Student: The target is a DUF6894 domain-containing protein from Microvirga brassicacearum: MRCYFNLVNGTEEIIDYDGIEVSGIEQARTQALKAIAELRQEDSDLAGEWKNWRLDVADSDGQVLFTISLAIDLH
The starting binder is a nanobody, numbered sequentially along its chain: EVQLVESGGGLVQPGGSLRLSCAASGRDFSEYNMAWFRQAPGQEREFVAGISSDGGSTLYADSVRGRFTNSRDNSKNTLYLQMNSLRAEDTAVYYCAARRSSSSFGISIVFLVDYWGQGTLVTVSS

In silico complex, binder last:
């Protein structure tokens, strides 16, 4: 299946046009968590700019399968 | 050590089109994710479009979805933004941005930029 990794805050959306081919929702979640971890690893000072953002992972029909907040507390 | 120079800005009527270019030098262009940002007077700089180092993945702000096309030609070290169906709210200085390629595309260029260009002014006015 193809999943789209869109960034959303209260007023903006940034749309993933191409998406990623994944075997299922678990692989999509793994890819999303990897991308977020890589972002946090590269700059610990980012918390202010992206704390109100979330990652909405959607299918090809536009249905949101799950959401991950970019807020700092991902335990 | 990476220099980014934008061109192609100007005055255009609503509904018109422009094509912006960003020439990169100083380092291997193929190592960088690239993006366009814009800033209108009195506003914060906002993300417009992003493209992965190999050109295979693209991101767009919802406000430009379906109207703007981001592309790159790594053989010419050039990033492009084709802007169609322009509106007054697209008036801004447009900036080229580069971020070192990583193992994941997209979301880092929205928040992390290593190099900025000088900007090119786009004015959409009737």
């Amino acid at each position: 299946m193809r999943c789209y990794f869109n960034l959303v805050n209260g007023t903006e959306e940034i749309i993933d046009y191409d998406g990623i081919e994944v075997s299922g929702i678990e692989q999509a979640r793994t890819q999303a968590l990897k991308a977020i971890a890589e972002l946090r690893q590269e700059d610990s000072d980012l918390a202010g700019e992206w704390k109100n953002w979330r990652l909405d992972v959607a299918d090809s029909d536009g249905q949101v399968l799950f959401t991950i907040s970019l807020a700092i507390d991902l335990h | 050590e990476v220099q980014l120079v934008e061109s192609g800005g100007g005055l255009v009527q609503p509904g018109g089109s422009l094509r912006l270019s960003c020439a990169a030098s100083g380092r291997d262009f193929s190592e960088y994710n690239m993006a366009w940002f814009r800033q209108a007077p009195g506003q914060e700089r906002e993300f417009v479009a992003g493209i992965s180092s190999d050109g295979g993945s693209t991101l767009y702000a919802d406000s430009v979805r379906g109207r703007f096309t981001n592309s790159r030609d790594n053989s010419k070290n050039t990033l492009y933004l084709q802007m169609n169906s322009l509106r007054a709210e697209d008036t801004a200085v447009y900036y080229c941005a580069a971020r070192r390629s990583s193992s994941s595309f997209g979301i880092s260029i929205v928040f992390l930029v290593d190099y900025w260009g000088q900007g090119t002014l786009v004015t959409v006015s009737s």
Where do they meet?

Tutor: The binder's CDR2 and nearby framework pair backbones with the target stretch from E13 to Y17, beside acidic D16 and D18. CDR3 covers the target's hydrophobic L7, A35, L39, W50, W53 and L70, bordered by helix residues E38 and E42. Every structure and binding effect here is computed, a judgment from a model's assessment of the interface rather than a measurement.

Student: What does S to D at position 103, in CDR3, do?

Tutor: The design is about level with the start by the score, so the start remains the current lead. Binder S103 hydrogen-bonds to target E38, while aspartate finds no steady partner. Binder R99 gains a salt bridge to that glutamate, which may compensate.

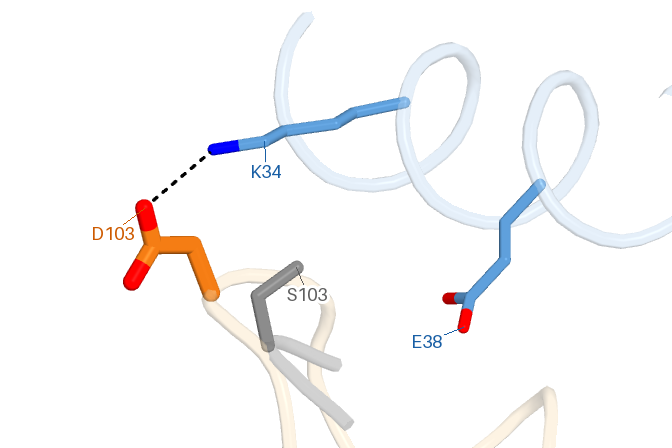
S to D at position 103 near target K34 and E38, with the old side chain gray, the new one orange and target residues blue. Only one of the repeated predictions is pictured each time, with dashes for its possible hydrogen bonds; the text goes by what most predictions agree on, which may be fewer bonds.

Student: How about S to V at position 104 with V to L at position 110, both in CDR3?

Tutor: That design is inferior by the score and is dropped. Binder S104 has no consistent contact, and V110 rests on target L7 and I14. The variant cannot be placed reliably, so neither substitution can be singled out.

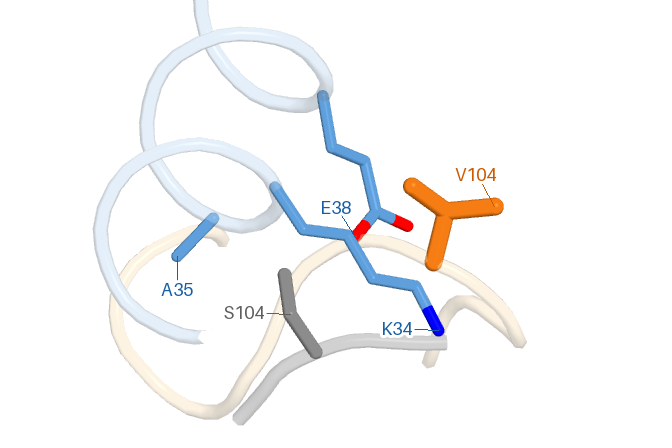
S to V at position 104, overlaid on the earlier pose, with target K34, A35 and E38.

Student: And T to R at position 58, in CDR2?

Tutor: It is expected to be a stronger binder and becomes the current lead. Arginine keeps threonine's backbone hydrogen bonds to target Y17 and D18, packs against both, and turns the side-chain hydrogen bond with D18 into a salt bridge. A long, positive side chain seems to suit this acidic loop. Binder F105 also gains packing on target I20, Q31 and A35.

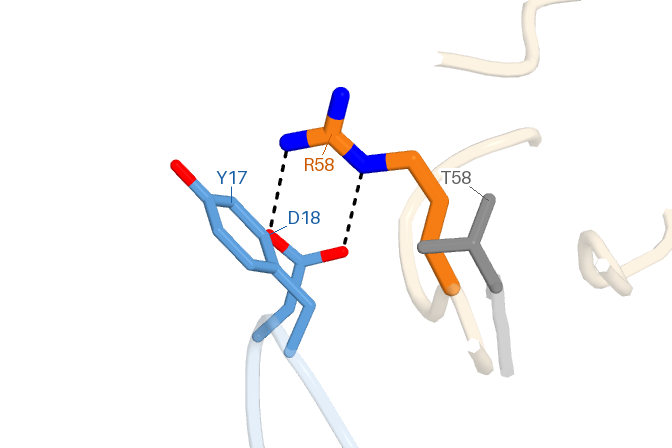
T to R at position 58 beside target Y17 and D18.

Student: What about S to K at position 57 and L to K at position 59, on either side?

Tutor: This is far inferior by the score, and the current lead stands. Binder S57 only grazes target D16 and D18, while L59 lies against D16. The lysine variant has no dependable pose to explain the drop, but adding positive charge near acids evidently guarantees nothing.

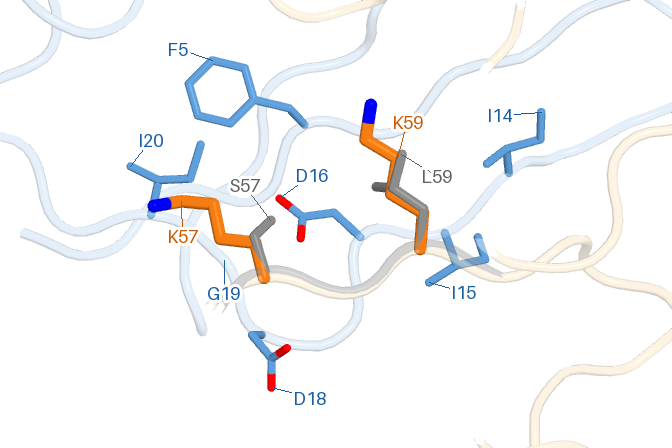
S to K at position 57 and L to K at position 59, overlaid on the earlier pose, with target I14, D16 and D18.

Student: Suppose we take S to R at position 57 with S to D at position 102, in CDR3?

Tutor: The pair is superior by the score and is carried forward. Binder R57 goes beyond serine's glancing contact to form a salt bridge with target D16 and pack on I20. Binder D102 swaps a hydrogen bond to target E38 for an unfavorable meeting of like charges, and binder F105 loses some packing. Arginine is the likelier source of the gain, though it isn't tested alone.

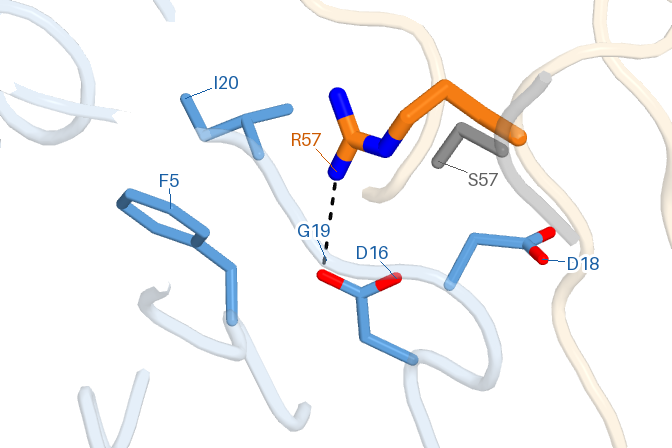
S to R at position 57 with target D16, D18, G19 and I20.

Student: What comes of I to L at position 107 and V to L at position 110, in CDR3?

Tutor: A weaker binder is expected, so neither is kept here. Binder I107 touches target L7, A35 and L39, whereas leucine retains only L7. At position 110, either residue contacts target L7 and I14. The pair may fit this hydrophobic surface less well despite its similar chemistry.

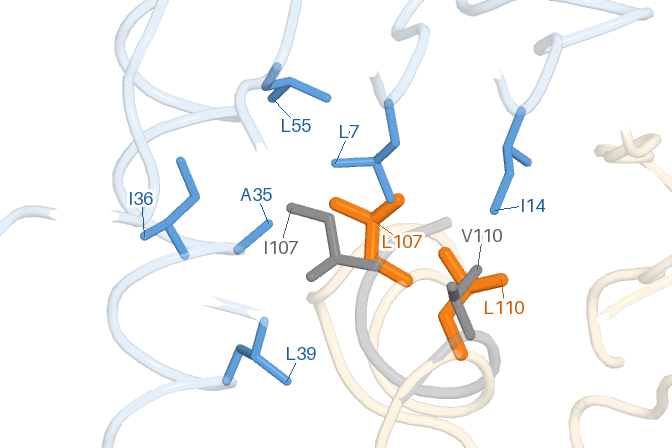
I to L at position 107 and V to L at position 110 among target L7, I14, A35 and L39.

Student: And S to P at position 104 with S to G at position 108, in the same loop?

Tutor: By the score it is far inferior, and it is set aside. In the current lead, binder S104 sits against target A35 and hydrogen-bonds to E38 through its backbone, while S108 brushes target L39. Proline lacks a backbone NH and glycine adds flexibility, so either might disturb the loop, but the pose is too uncertain to tell.

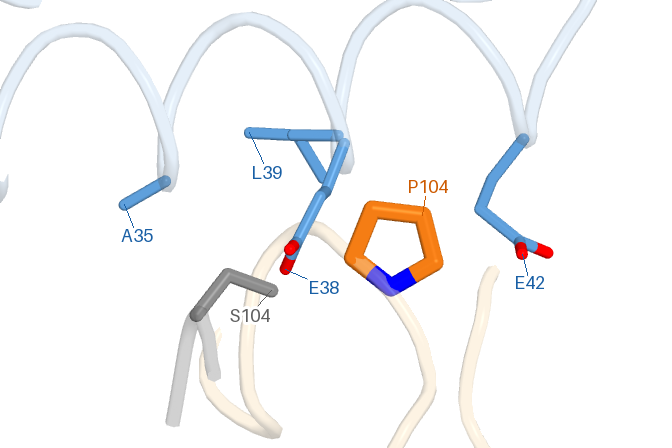
S to P at position 104, overlaid on the earlier pose, near target A35 and E38.

Student: What if CDR3 takes R to K at position 99, I to L at position 107, S to A at position 108 and V to P at position 113?

Tutor: The design is expected to be a stronger binder, and all four enter the current lead. Binder K99 preserves the salt bridge to target E42. Binder L107 keeps target L7 and A35 but loses L39, which A108 skims just as serine does. Position 113 has no steady contact either way. These contacts don't explain the gain; proline may stiffen the loop, but no substitution is isolated. Leucine at 107 is at least acceptable in this company.

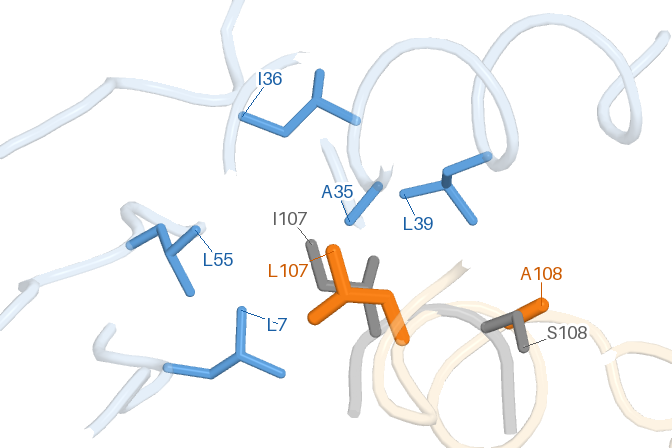
I to L at position 107 and S to A at position 108 near target L7, A35 and L39.

Student: How do G to L at position 56 and L to A at position 59 fare, in CDR2?

Tutor: Predicted binding is essentially unchanged, and so is the current lead. Position 56 hardly reaches target D18 with either residue. Alanine at 59 gives up leucine's packing on target I14 and D16, suggesting that this packing is dispensable, at least in this pairing.

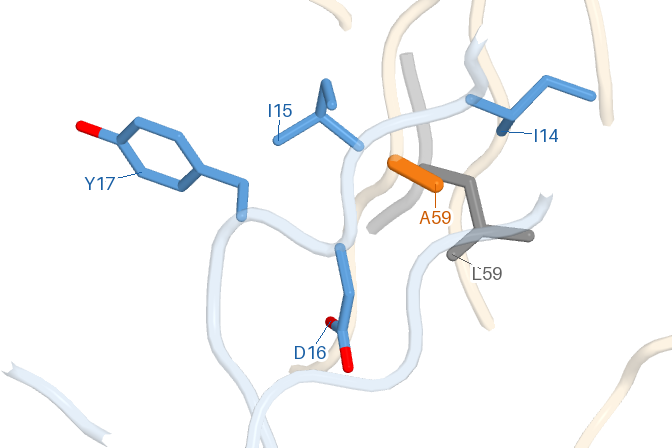
L to A at position 59 over target I14, I15, D16 and Y17.

Student: What about F to L at position 111, in CDR3?

Tutor: It is expected to be a weaker binder and isn't adopted. Binder F111 nestles among target L7, L39, W50, W53 and L70. Leucine loses L7 and only brushes the rest. With this substitution isolated, the inference is that the pocket needs the size and flat face of the ring.

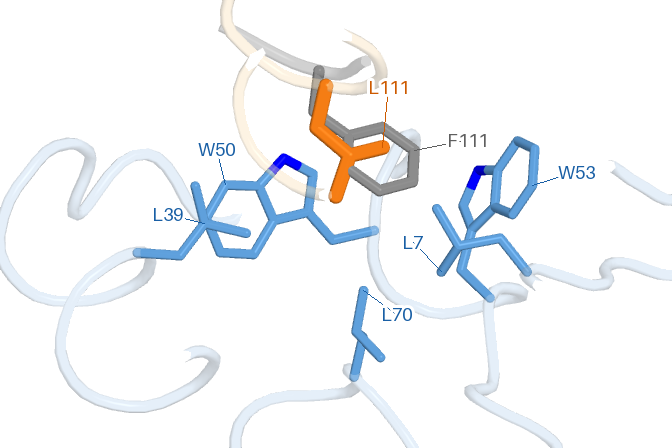
F to L at position 111 amid target L7, L39, W50, W53 and L70.

Student: And F to N at position 105 with L to H at position 112, also in CDR3?

Tutor: The score makes it inferior, so the current lead holds. Binder F105 packs against target F5, Q31 and A35; asparagine instead contacts A35 and E38, hydrogen-bonding to the A35 backbone. Histidine trades binder L112's contacts with target L39, E42 and D43 for L46, and binder L107 loses target A35. The new polar contact probably can't repay the lost nonpolar packing.

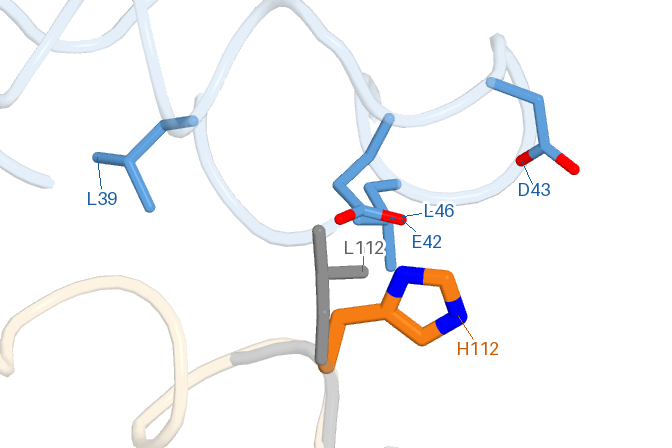
L to H at position 112 near target L39, E42, D43 and L46.

Student: What happens with S to W at position 103?

Tutor: It is roughly tied by the score and isn't carried forward. Tryptophan leans on target E38 where serine hydrogen-bonds to it. Since aspartate also makes little difference, this binder position appears tolerant.

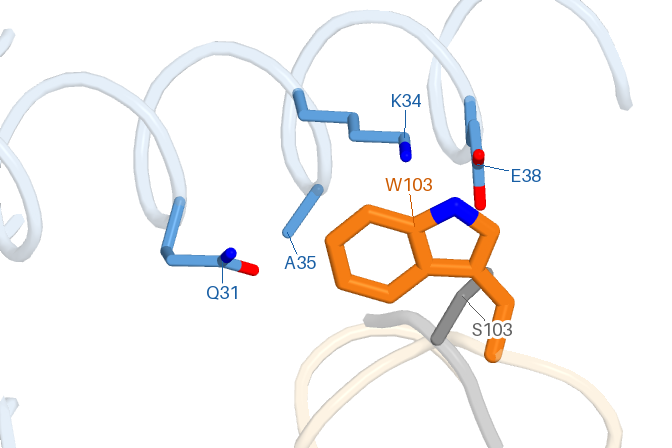
S to W at position 103 beside target Q31, K34, A35 and E38.

Student: And L to D at position 112?

Tutor: That is inferior by the score, and leucine stays. Binder L112 lies against target L39, E42 and D43, but aspartate scarcely reaches E42. It removes nonpolar surface and brings negative charge toward an acidic patch, both plausible costs.

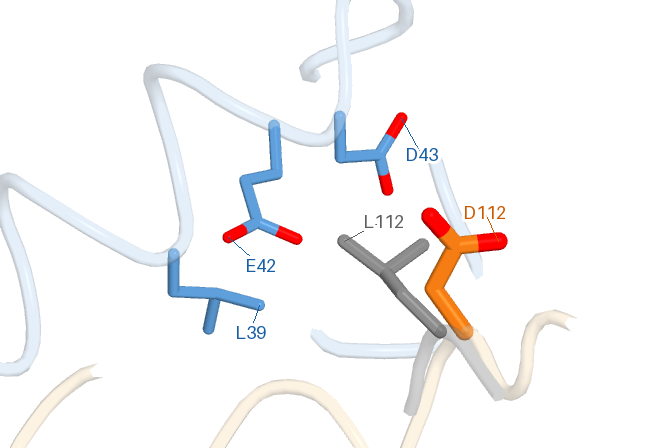
L to D at position 112 with target L39, E42 and D43.

Student: How about L to K at position 59 with F to V at position 111?

Tutor: Expect a weaker binder; the current lead stays. Binder K59 keeps target I14, gives up D16 and hydrogen-bonds to the backbone of target F5. Binder V111 holds target L39 and W50 but loses L7, W53 and L70. An underfilled pocket would agree with the leucine result, though lysine may contribute.

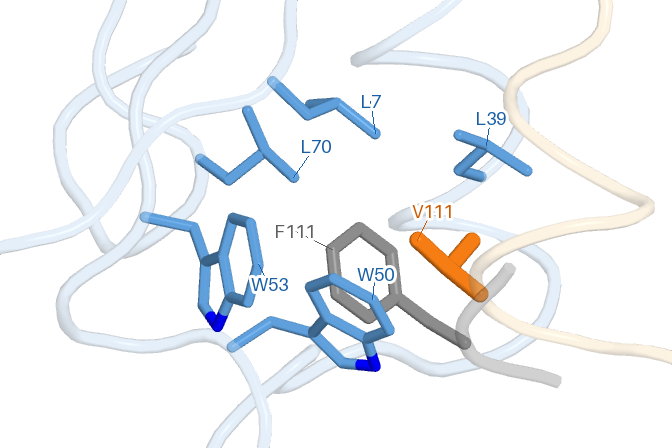
F to V at position 111 among target L7, L39, W50, W53 and L70.

Student: What about R to H at position 57, F to Y at position 105, F to V at position 111 and L to W at position 112?

Tutor: This is expected to be a much weaker binder and is discarded. Binder H57 replaces the salt bridge to target D16 with a hydrogen bond to the G19 backbone, while binder Y105 keeps target F5 and hydrogen-bonds to Q31. Binder V111 retains only target W50 from the pocket, and both it and binder W112 leave target L39 and meet E49. The losses in charge pairing and hydrophobic packing may add up, but their shares are unknown.

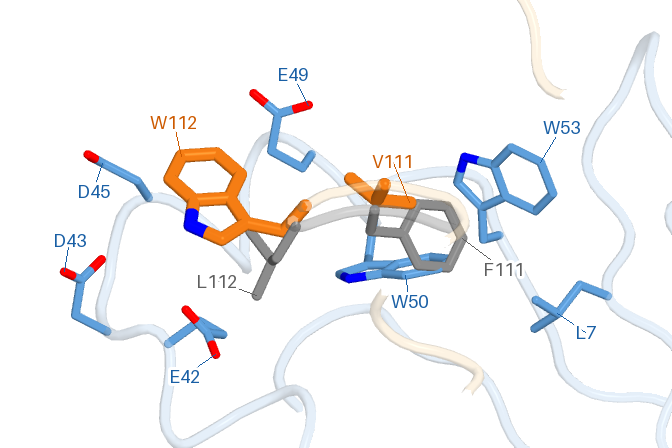
F to V at position 111 and L to W at position 112 near target E42, E49, W50 and W53.

Student: And R to I at position 58, S to H at position 103, S to I at position 104 and V to F at position 110?

Tutor: It is far inferior by the score, so none is kept. In the current lead, binder R58 pairs with target D18, binder S103 and S104 hydrogen-bond to target E38, and binder V110 touches target L7. Isoleucine can't form that salt bridge and phenylalanine might crowd the interface, but without a trustworthy pose these are guesses.

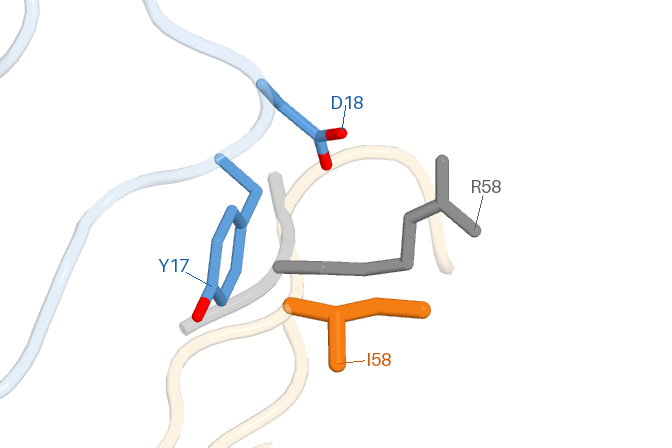
R to I at position 58, overlaid on the earlier pose, with target Y17 and D18.

Student: What do S to T at position 52, in CDR2, and G to P at position 106, in CDR3, do?

Tutor: Together they are superior by the score and give a new current lead. Neither position steadily touches the target, before or after, but binder F105 gains packing on target D16 and L55. The effect looks indirect: proline may help position its neighbor, although threonine's part can't be separated.

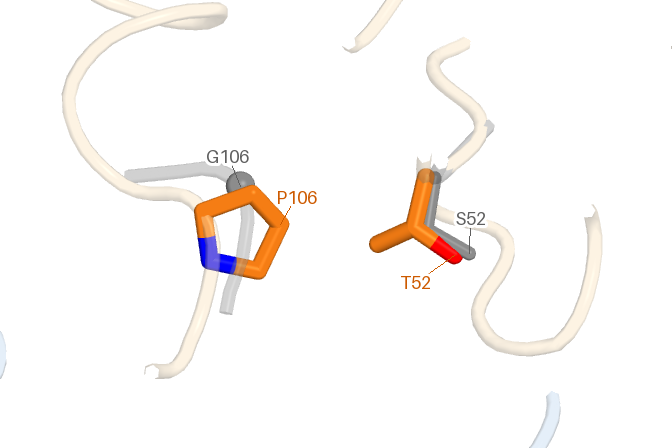
S to T at position 52 and G to P at position 106, with no target residue close enough to draw.

Student: How about A to G at position 108 with F to M at position 111?

Tutor: The expectation is a weaker binder, and the pair is left out. Position 108 only skims target L39 either way. Binder M111 retains most of the pocket but misses target L70, and binder F105 loses target D16. Flexible methionine may fill the space less well than a ring, and glycine may loosen the loop.

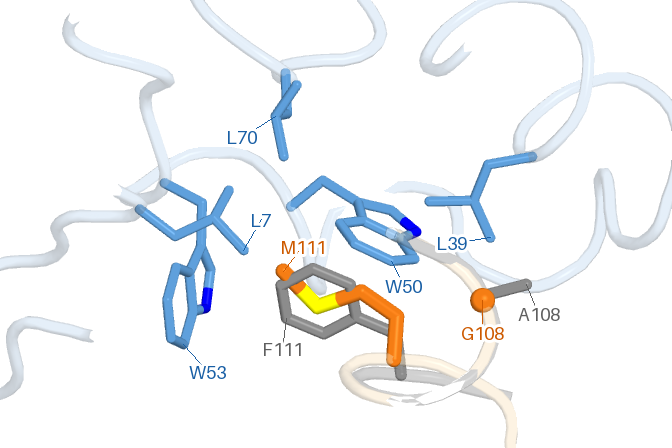
A to G at position 108 and F to M at position 111 near target L7, L39, W50, W53 and L70.

Student: Which design is best overall?

Tutor: The one that adds binder T52 and P106 to the previously retained R57, R58, K99, D102, L107, A108 and P113. It is far superior to the start by the score, with a confidently predicted interface.
Its sequence is: EVQLVESGGGLVQPGGSLRLSCAASGRDFSEYNMAWFRQAPGQEREFVAGITSDGGRRLYADSVRGRFTNSRDNSKNTLYLQMNSLRAEDTAVYYCAAKRSDSSFPLAIVFLPDYWGQGTLVTVSS

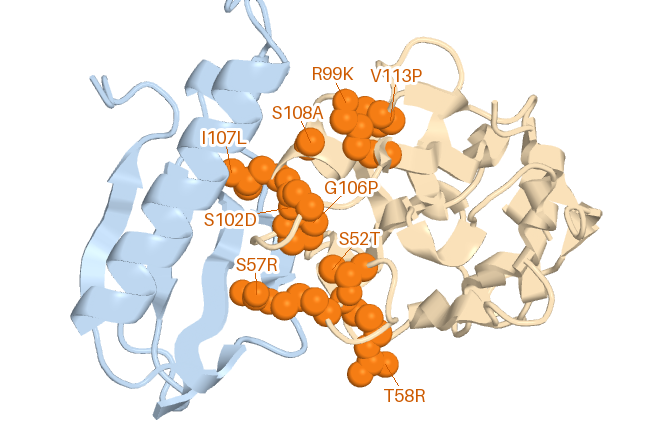
The final complex, with the target pale blue, the binder pale orange and side chains that differ from the start as orange spheres.

Student: What does this target want from a binder?

Tutor: The predictions favor backbone pairing from binder positions 58, 60 and 62 to target Y17, I15 and E13, plus positive side chains that reach its acids. Arginine at 58 for target D18 has the cleanest support, alongside arginine at 57 for target D16 and lysine or arginine at 99 for target E42.

In CDR3 they favor phenylalanine at 111 in the pocket by target W50 and W53, and leucine at 112 against target L39. Hydrophobic F105, L107 and V110 complete the binder's packing, and prolines at 106 and 113 may support the loop. Binder position 103 seems forgiving.

They argue against smaller or nonaromatic residues at 111 and aspartate at 112. Replacing binder S104, enlarging V110 or putting glycine at 108 also looks risky, though those substitutions appear only in combinations.